Mutating a nanobody against the glycine cleavage system H protein

The target, bacterial glycine cleavage system H protein: MSQTRFTEDHEWIKTEGDGPATVGITPYAAEQLGDVVFVELPEVGKSFKKGDEIAVVESVKAASEIYAPVSGKVVEVNGALEDAPGKVNEDAHGAGWFFKLEVADASELDALMDEAAYQKHVD

The starting nanobody, numbered sequentially along its chain: EVQLVESGGGLVQPGGSLRLSCAASGYTFSIHFVGWYRQAPGKGREFVAAILRGGRTVYADSVKGRFTISRDNSKNTVYLQMNSLRAEDTAVYYCAAALRRFGGPDYWGQGTQVTVSS

Here is the predicted structure of the unmutated complex.
Amino acid sequence: MSQTRFTEDHEWIKTEGDGPATVGITPYAAEQLGDVVFVELPEVGKSFKKGDEIAVVESVKAASEIYAPVSGKVVEVNGALEDAPGKVNEDAHGAGWFFKLEVADASELDALMDEAAYQKHVD
Amino acid sequence: EVQLVESGGGLVQPGGSLRLSCAASGYTFSIHFVGWYRQAPGKGREFVAAILRGGRTVYADSVKGRFTISRDNSKNTVYLQMNSLRAEDTAVYYCAAALRRFGGPDYWGQGTQVTVSS
Repeated sequence: MSQTRFTEDHEWIKTEGDGPATVGITPYAAEQLGDVVFVELPEVGKSFKKGDEIAVVESVKAASEIYAPVSGKVVEVNGALEDAPGKVNEDAHGAGWFFKLEVADASELDALMDEAAYQKHVD
Repeated sequence: EVQLVESGGGLVQPGGSLRLSCAASGYTFSIHFVGWYRQAPGKGREFVAAILRGGRTVYADSVKGRFTISRDNSKNTVYLQMNSLRAEDTAVYYCAAALRRFGGPDYWGQGTQVTVSS
């Protein structure tokens, strides 16, 4: 079964069974940034702890670090964002995904917000 | 609570250089980036450069290779070194700080004028 969890900092992480988890930023975050023009993705094979800087997103008006929502190893990155970073604005939960993690500690997912809690967080 | 004071603006010939400073006071640990924005007469305010909390730097395409942003944490000061200045760089330059990771700046300085003219 798929499940999506959210950080207070507007990262989403989606799990589908035992496979790697997919990570991106929410439509709210993409709207706050404006038109995304560049995404710096992590190196495949590198491990990160929850809260580590793992990516950077740049827009026409701002830039921000993206933090790892849980501890894990990067197993895939969305190479399409090199040519089409605007997918982050157009389809943040779909084609705008950033990277996939092999989750190191599944209990860290339980501490994140579900969709209902996240909607209250952003109003 | 955060106050930003710009300095270093002035009149310079095309091809010249200026260094802007942005001194922060009342600084909080939660600032995510400090950046420079500029506004030419009759135009909207546009992004120039930023330095993120982790030290990464970001530049608008129009200034890449000519401008360099840097930070001295011991002085709570951010600098913008502007080289190879052009007439189109003429603007009021504002220092800005963001407390939110994805939103625009929360605090703004009063601005410093940069004029590039013969």

All structures and binding effects described here were computed, and none was measured in a laboratory.

Trial 1. It seems that L to M at position 52 and F to L at position 102, placed together in the starting nanobody, were unfavorable to predicted binding. L52 in CDR2 had rested on the target's strand at A63, S64 and E65, while F102 in CDR3 had met a largely hydrophobic patch formed by the target's H10, I25, A29, L33, V57, S64 and I66. The variant could not be placed with confidence, so neither mutation could be singled out. The starting nanobody remained the template, meaning the best design so far.

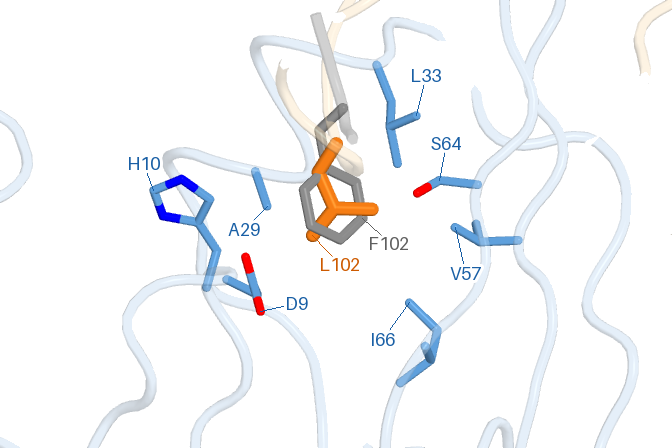
F to L at position 102 near the target's H10, A29, L33 and I66, with the old side chain gray, the new one orange and target residues blue. Each close-up shows one of several predicted models, with close polar atoms joined by dashes; only those that persist from model to model count as bonds in the text.

Trial 2. F to M at position 33 with F to L at position 102 was expected to improve binding greatly. In CDR1, M33 only grazed the target's A63, as F33 had. L102 kept the hydrophobic patch, apart from V57, and made a backbone hydrogen bond to the target's S64. The neighboring R101 gave up its own bond to S64 and settled against the target's E65. Leucine may have let the loop sit more comfortably, although M33 could have contributed too. Both mutations entered the template.

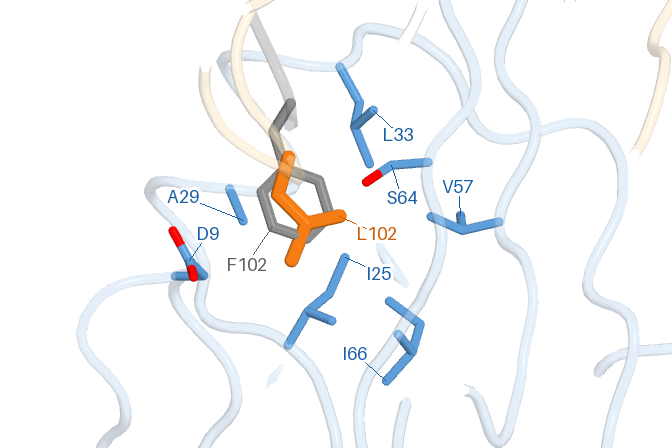
F to L at position 102 among the target's I25, A29, L33, S64 and I66.

Trial 3. Our model suggested that R to I at position 56 severely hindered recognition of the target. This CDR2 arginine had formed salt bridges with the target's E40 and E58 while lying against its V56. No reliable pose emerged for the variant. Isoleucine has nothing polar to offer two carboxylates, which probably explained the loss, and the template kept R56.

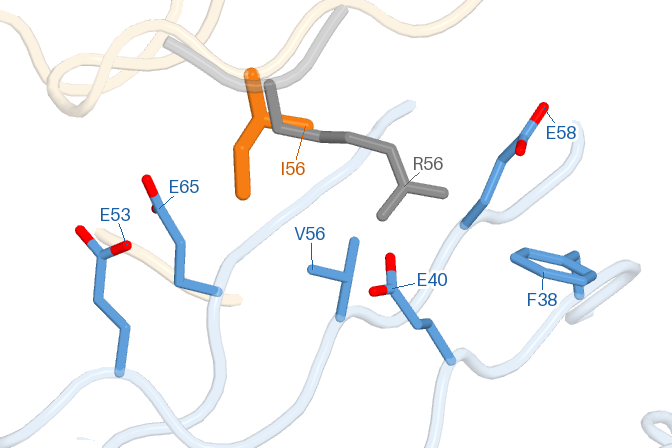
R to I at position 56 beside the target's E40, V56 and E58.

Trial 4. The predicted affinity of the variant with R to P at position 56 and R to K at position 101 came out far behind the template's. P56 still touched the target's V56 but lost both salt bridges. In CDR3, R101 had paired with the target's D9 and E11, whereas K101 kept only the salt bridge to E11, though it hydrogen bonded to the backbone of D9 and E65. The nanobody's F47, R53 and L102 also lost contacts. Weaker pairing with acidic residues at either site could have been responsible, and both mutations were dropped.

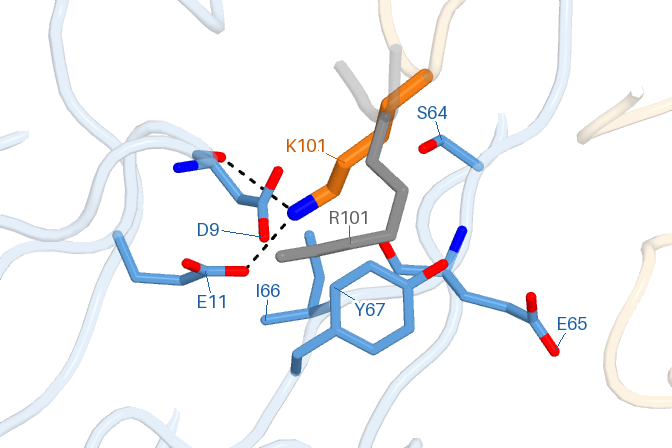
R to K at position 101 near the target's D9, E11, E65 and Y67.

Trial 5. It seems that L to F at position 52 and G to H at position 54, when placed in the template, were highly unfavorable to predicted binding. L52 had lain along the target's A63 to E65, and the backbone of G54 had hydrogen bonded to E65. Two added rings may have crowded CDR2 against this strand, but the pose was too uncertain to confirm it. Neither was kept.

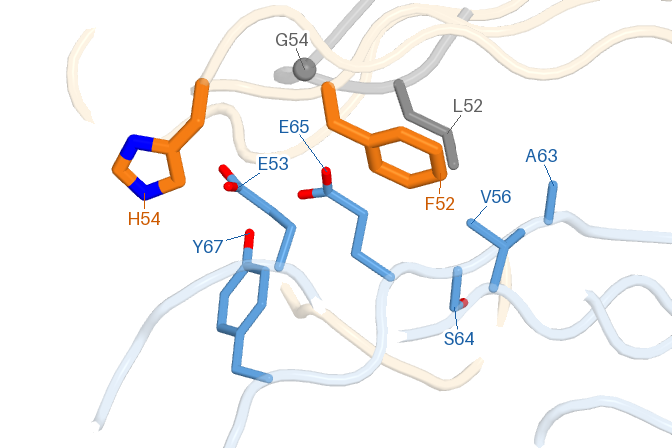
L to F at position 52 and G to H at position 54 near the target's A63, S64 and E65.

Trial 6. L to R at position 52 was expected to weaken binding sharply. The leucine's contacts with the target's A63 to E65 gave way to a complex that could not be modelled confidently. Despite the nearby glutamate, this spot probably suited a compact hydrophobic group better than a long charged one. The template was unchanged.

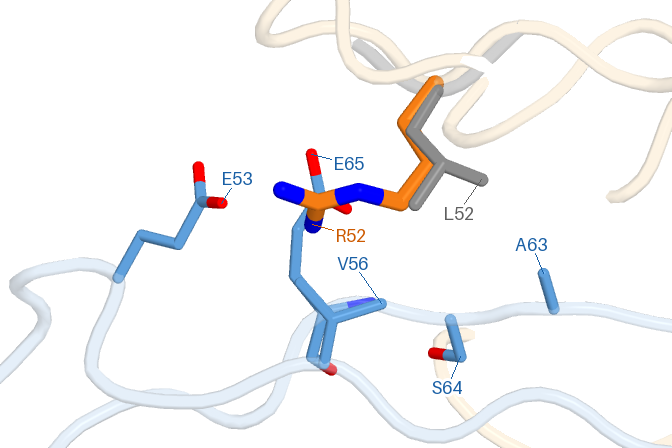
L to R at position 52, with the variant laid onto the earlier design's pose, near the target's V56, A63, S64 and E65.

Trial 7. Our model suggested that G to F at position 104 enhanced recognition of the target. The CDR3 glycine had made no lasting contact, whereas F104 lay against K61 in a target loop. An aromatic ring can cover the hydrocarbon stem of a lysine, and this added surface plausibly accounted for the gain. F104 joined the template.

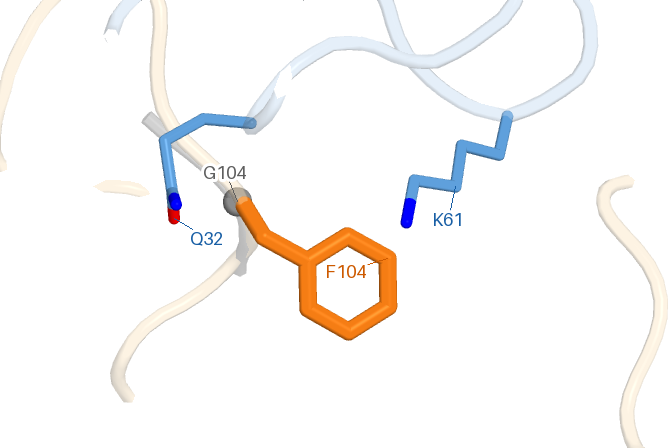
G to F at position 104 near the target's Q32 and K61.

Trial 8. The predicted affinity of the variant with R to I at position 101 fell far short of the template's. I101 still touched the target's D9 and Y67, but the salt bridges to D9 and E11 disappeared, as did the packing on E65 and the hydrogen bond to its backbone. Nonpolar contact apparently could not replace those interactions, so R101 stayed.

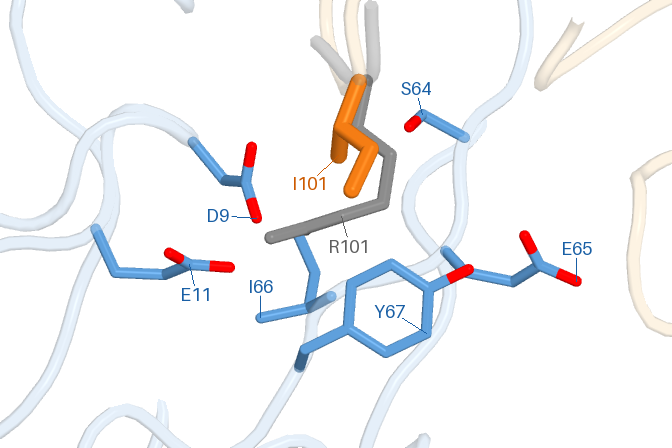
R to I at position 101 near the target's D9, E11, E65 and Y67.

Trial 9. It seems that L to G at position 102, when placed in the template, was very unfavorable to predicted binding. The leucine had reached the target's H10, I25, A29, L33, S64 and I66, and without it no dependable pose was found. Glycine would leave that patch uncovered and loosen CDR3, suggesting that this side chain served as an anchor. L102 was retained.

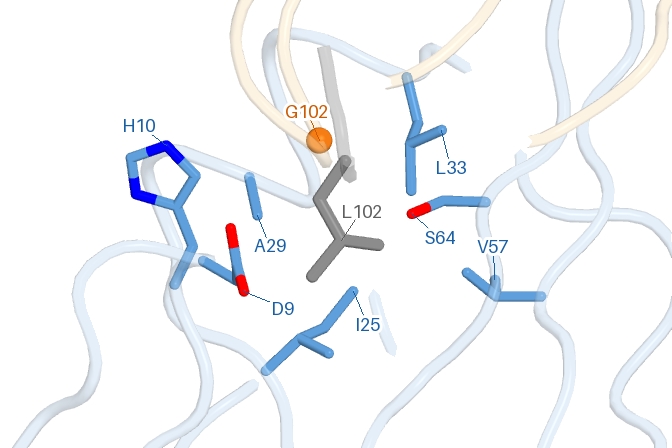
L to G at position 102 among the target's H10, I25, A29, L33 and S64.

Trial 10. R to G at position 53 with L to F at position 102 was expected to weaken binding considerably. In CDR2, the backbone of R53 had hydrogen bonded to the target's E65, which G53 scarcely reached. F102 regained the target's V57 and traded the backbone bond to S64 for one to L33. Although the nanobody's R56 and R101 also gained polar contacts, a looser CDR2, the bulkier residue at 102, or both may have outweighed them. The pair was discarded.

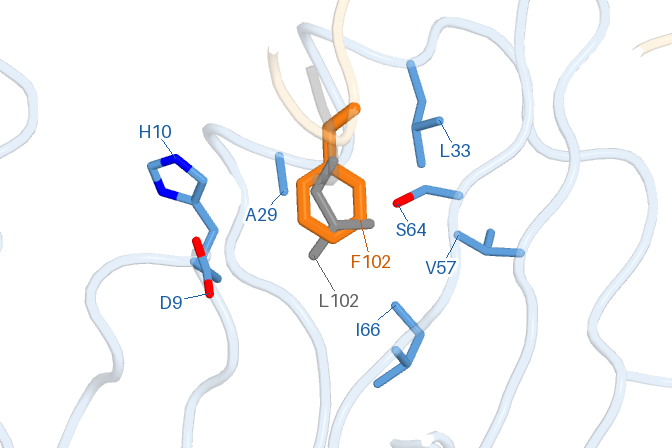
L to F at position 102 among the target's H10, A29, L33, V57 and I66.

Trial 11. Our model suggested that R to Q at position 101 with F to E at position 104 strongly hindered recognition of the target. Glutamine removed the charge that had paired with the target's D9 and E11, and glutamate replaced the ring resting on its K61. In principle E104 could have paired with that lysine, but the variant had no trustworthy pose. Making CDR3 more negative probably suited this acidic surface poorly, and the template stood.

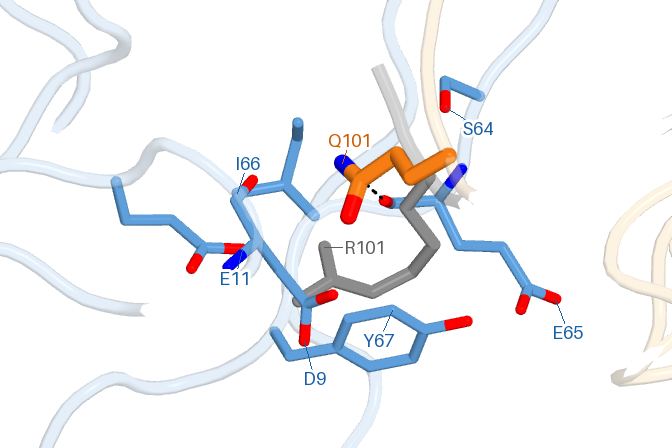
R to Q at position 101 near the target's D9, E11 and E65.

Trial 12. The predicted affinity of the variant with L to I at position 52 and G to R at position 54 came out far below the template's. I52 held on to the target's A63 and E65 but lost S64. R54 preserved the backbone bond to E65 and lay against the target's E53 and E65 without forming a salt bridge, while the framework's F47 gained contact with the target's V60. These modest changes did not explain so large a drop. The pair was not carried forward.

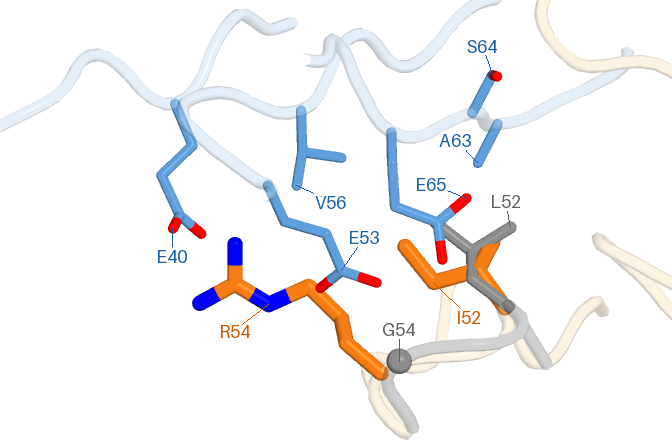
L to I at position 52 and G to R at position 54 near the target's E53, A63, S64 and E65.

Trial 13. It seems that R to H at position 56, when placed in the template, was favorable to predicted binding. In this template, R56 had a salt bridge only to the target's E40. H56 gave that up, kept the contact with the target's V56, and both packed against and hydrogen bonded to its E58. Unlike isoleucine or proline, histidine offered a polar group along with its packing surface, so a well-placed hydrogen bond apparently sufficed here. H56 entered the template.

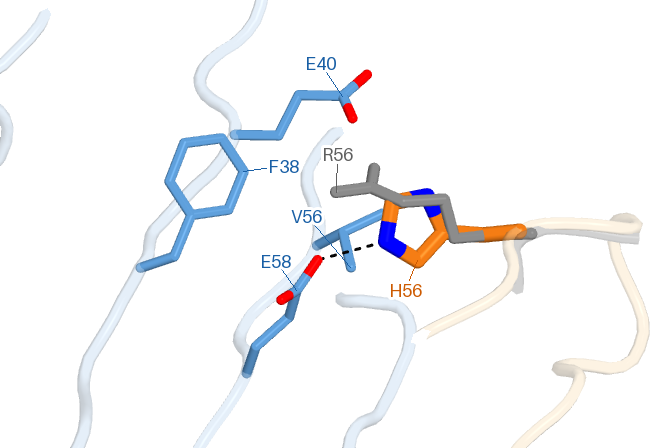
R to H at position 56 beside the target's E40, V56 and E58.

Trial 14. R to F at position 101 with L to G at position 102 was expected to weaken binding drastically. The pair removed both the charge facing the target's D9 and E11 and the side chain covering its hydrophobic patch, and the placement became uncertain. Because G102 alone had been very damaging in trial 9, little could be learned about F101. Neither was adopted.

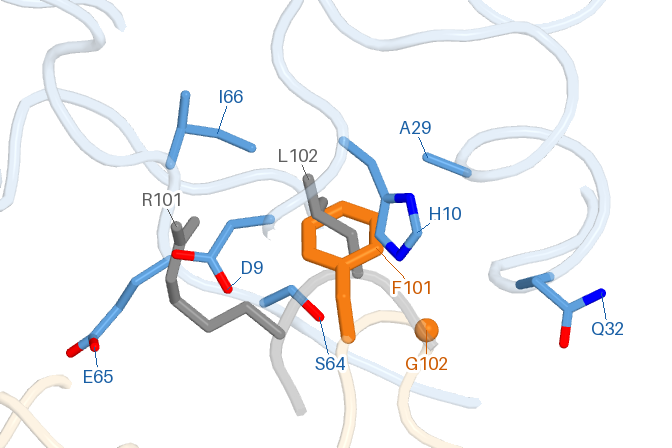
R to F at position 101 and L to G at position 102 near the target's D9, H10, A29, E65 and I66.

Trial 15. Our model suggested that R to Y at position 101 greatly hindered recognition of the target. Y101 packed against the target's D9 and E65 to Y67, and hydrogen bonded to E11 and to the backbone of E65 and I66. However, both salt bridges were gone, and the nanobody's M33 lost touch with the target's A62. Even a well-connected neutral residue seemed a poor substitute for a positive charge here. The template kept R101.

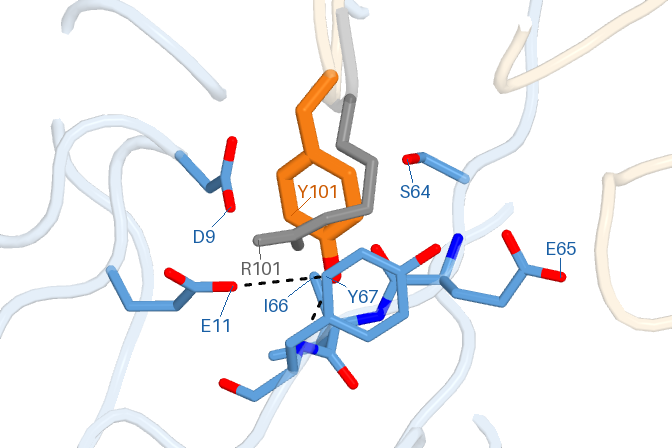
R to Y at position 101 near the target's D9, E11, E65, I66 and Y67.

Trial 16. The predicted affinity of the variant with L to I at position 52 and G to S at position 103 came out ahead of the template's. I52 kept the target's A63 to E65 and added its V56. In CDR3, S103 only brushed the target's Q32, L33 and A62, as glycine had, and L102 lost contact with A29 and I66. Broader packing at 52 or a steadier CDR3 may have helped, but the two could not be separated. The result hinted that R54 had been the liability in trial 12, although the template had changed since. Both mutations were kept.

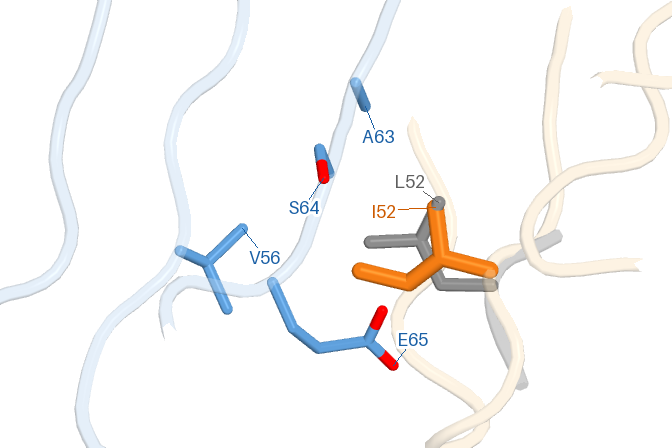
L to I at position 52 beside the target's V56, A63, S64 and E65.

Trial 17. It seems that R to L at position 101, when placed in the template, was strongly unfavorable to predicted binding. L101 preserved the packing on the target's D9, E65 and Y67 but made neither the salt bridges nor the hydrogen bond. The adjacent R100 also lost its salt bridge to D9. Once more, the acidic site appeared to need a charged partner, and the mutation was rejected.

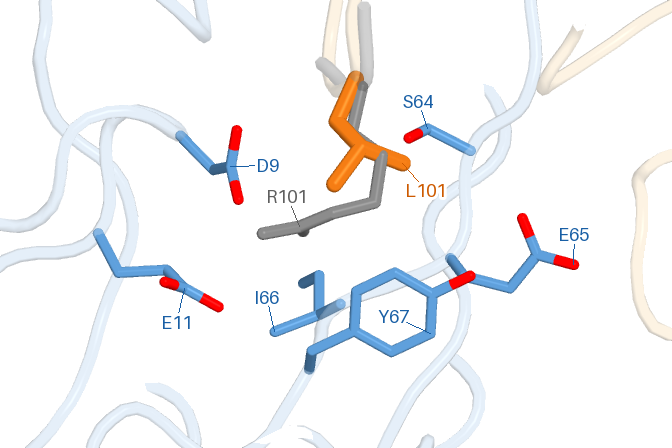
R to L at position 101 near the target's D9, E11, E65 and Y67.

The best design was the template from trial 16, carrying M33, I52, H56, L102, S103 and F104. It had a confidently modelled interface and was predicted to bind far better than the starting nanobody.

Its sequence: EVQLVESGGGLVQPGGSLRLSCAASGYTFSIHMVGWYRQAPGKGREFVAAIIRGGHTVYADSVKGRFTISRDNSKNTVYLQMNSLRAEDTAVYYCAAALRRLSFPDYWGQGTQVTVSS

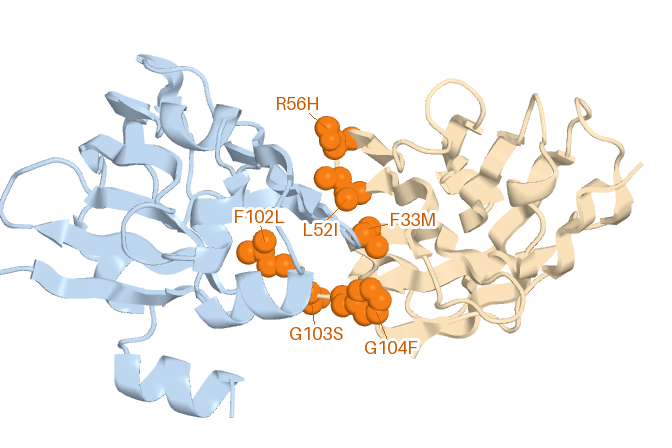
The whole final complex, with the target pale blue, the nanobody pale orange and the side chains that differ from the start as orange spheres.

Against this target, the predictions favored a CDR3 with a positive charge next to a hydrophobic anchor. R101 paired with the target's D9 and E11, supported by R100 on E8 and D9, and isoleucine, leucine and tyrosine at 101 each fared far worse. Position 102 needed a substantial nonpolar side chain for the patch around the target's H10 and I25, with leucine in the best design. An aromatic ring at 104 added to the framework's hold on the target's K61, made through Y37 and F47.

In CDR2, the predictions favored a compact hydrophobic residue at 52, backbone hydrogen bonds from 53 and 54 to the target's E65, and a polar residue at 56, best of all histidine facing the target's E58. M33 and S103 arrived only alongside other mutations, so their own value remained unknown. The changes to avoid were a neutral residue at 101, glycine at 102, arginine at 52 and a nonpolar residue at 56, and, less certainly, a bulky side chain at 54.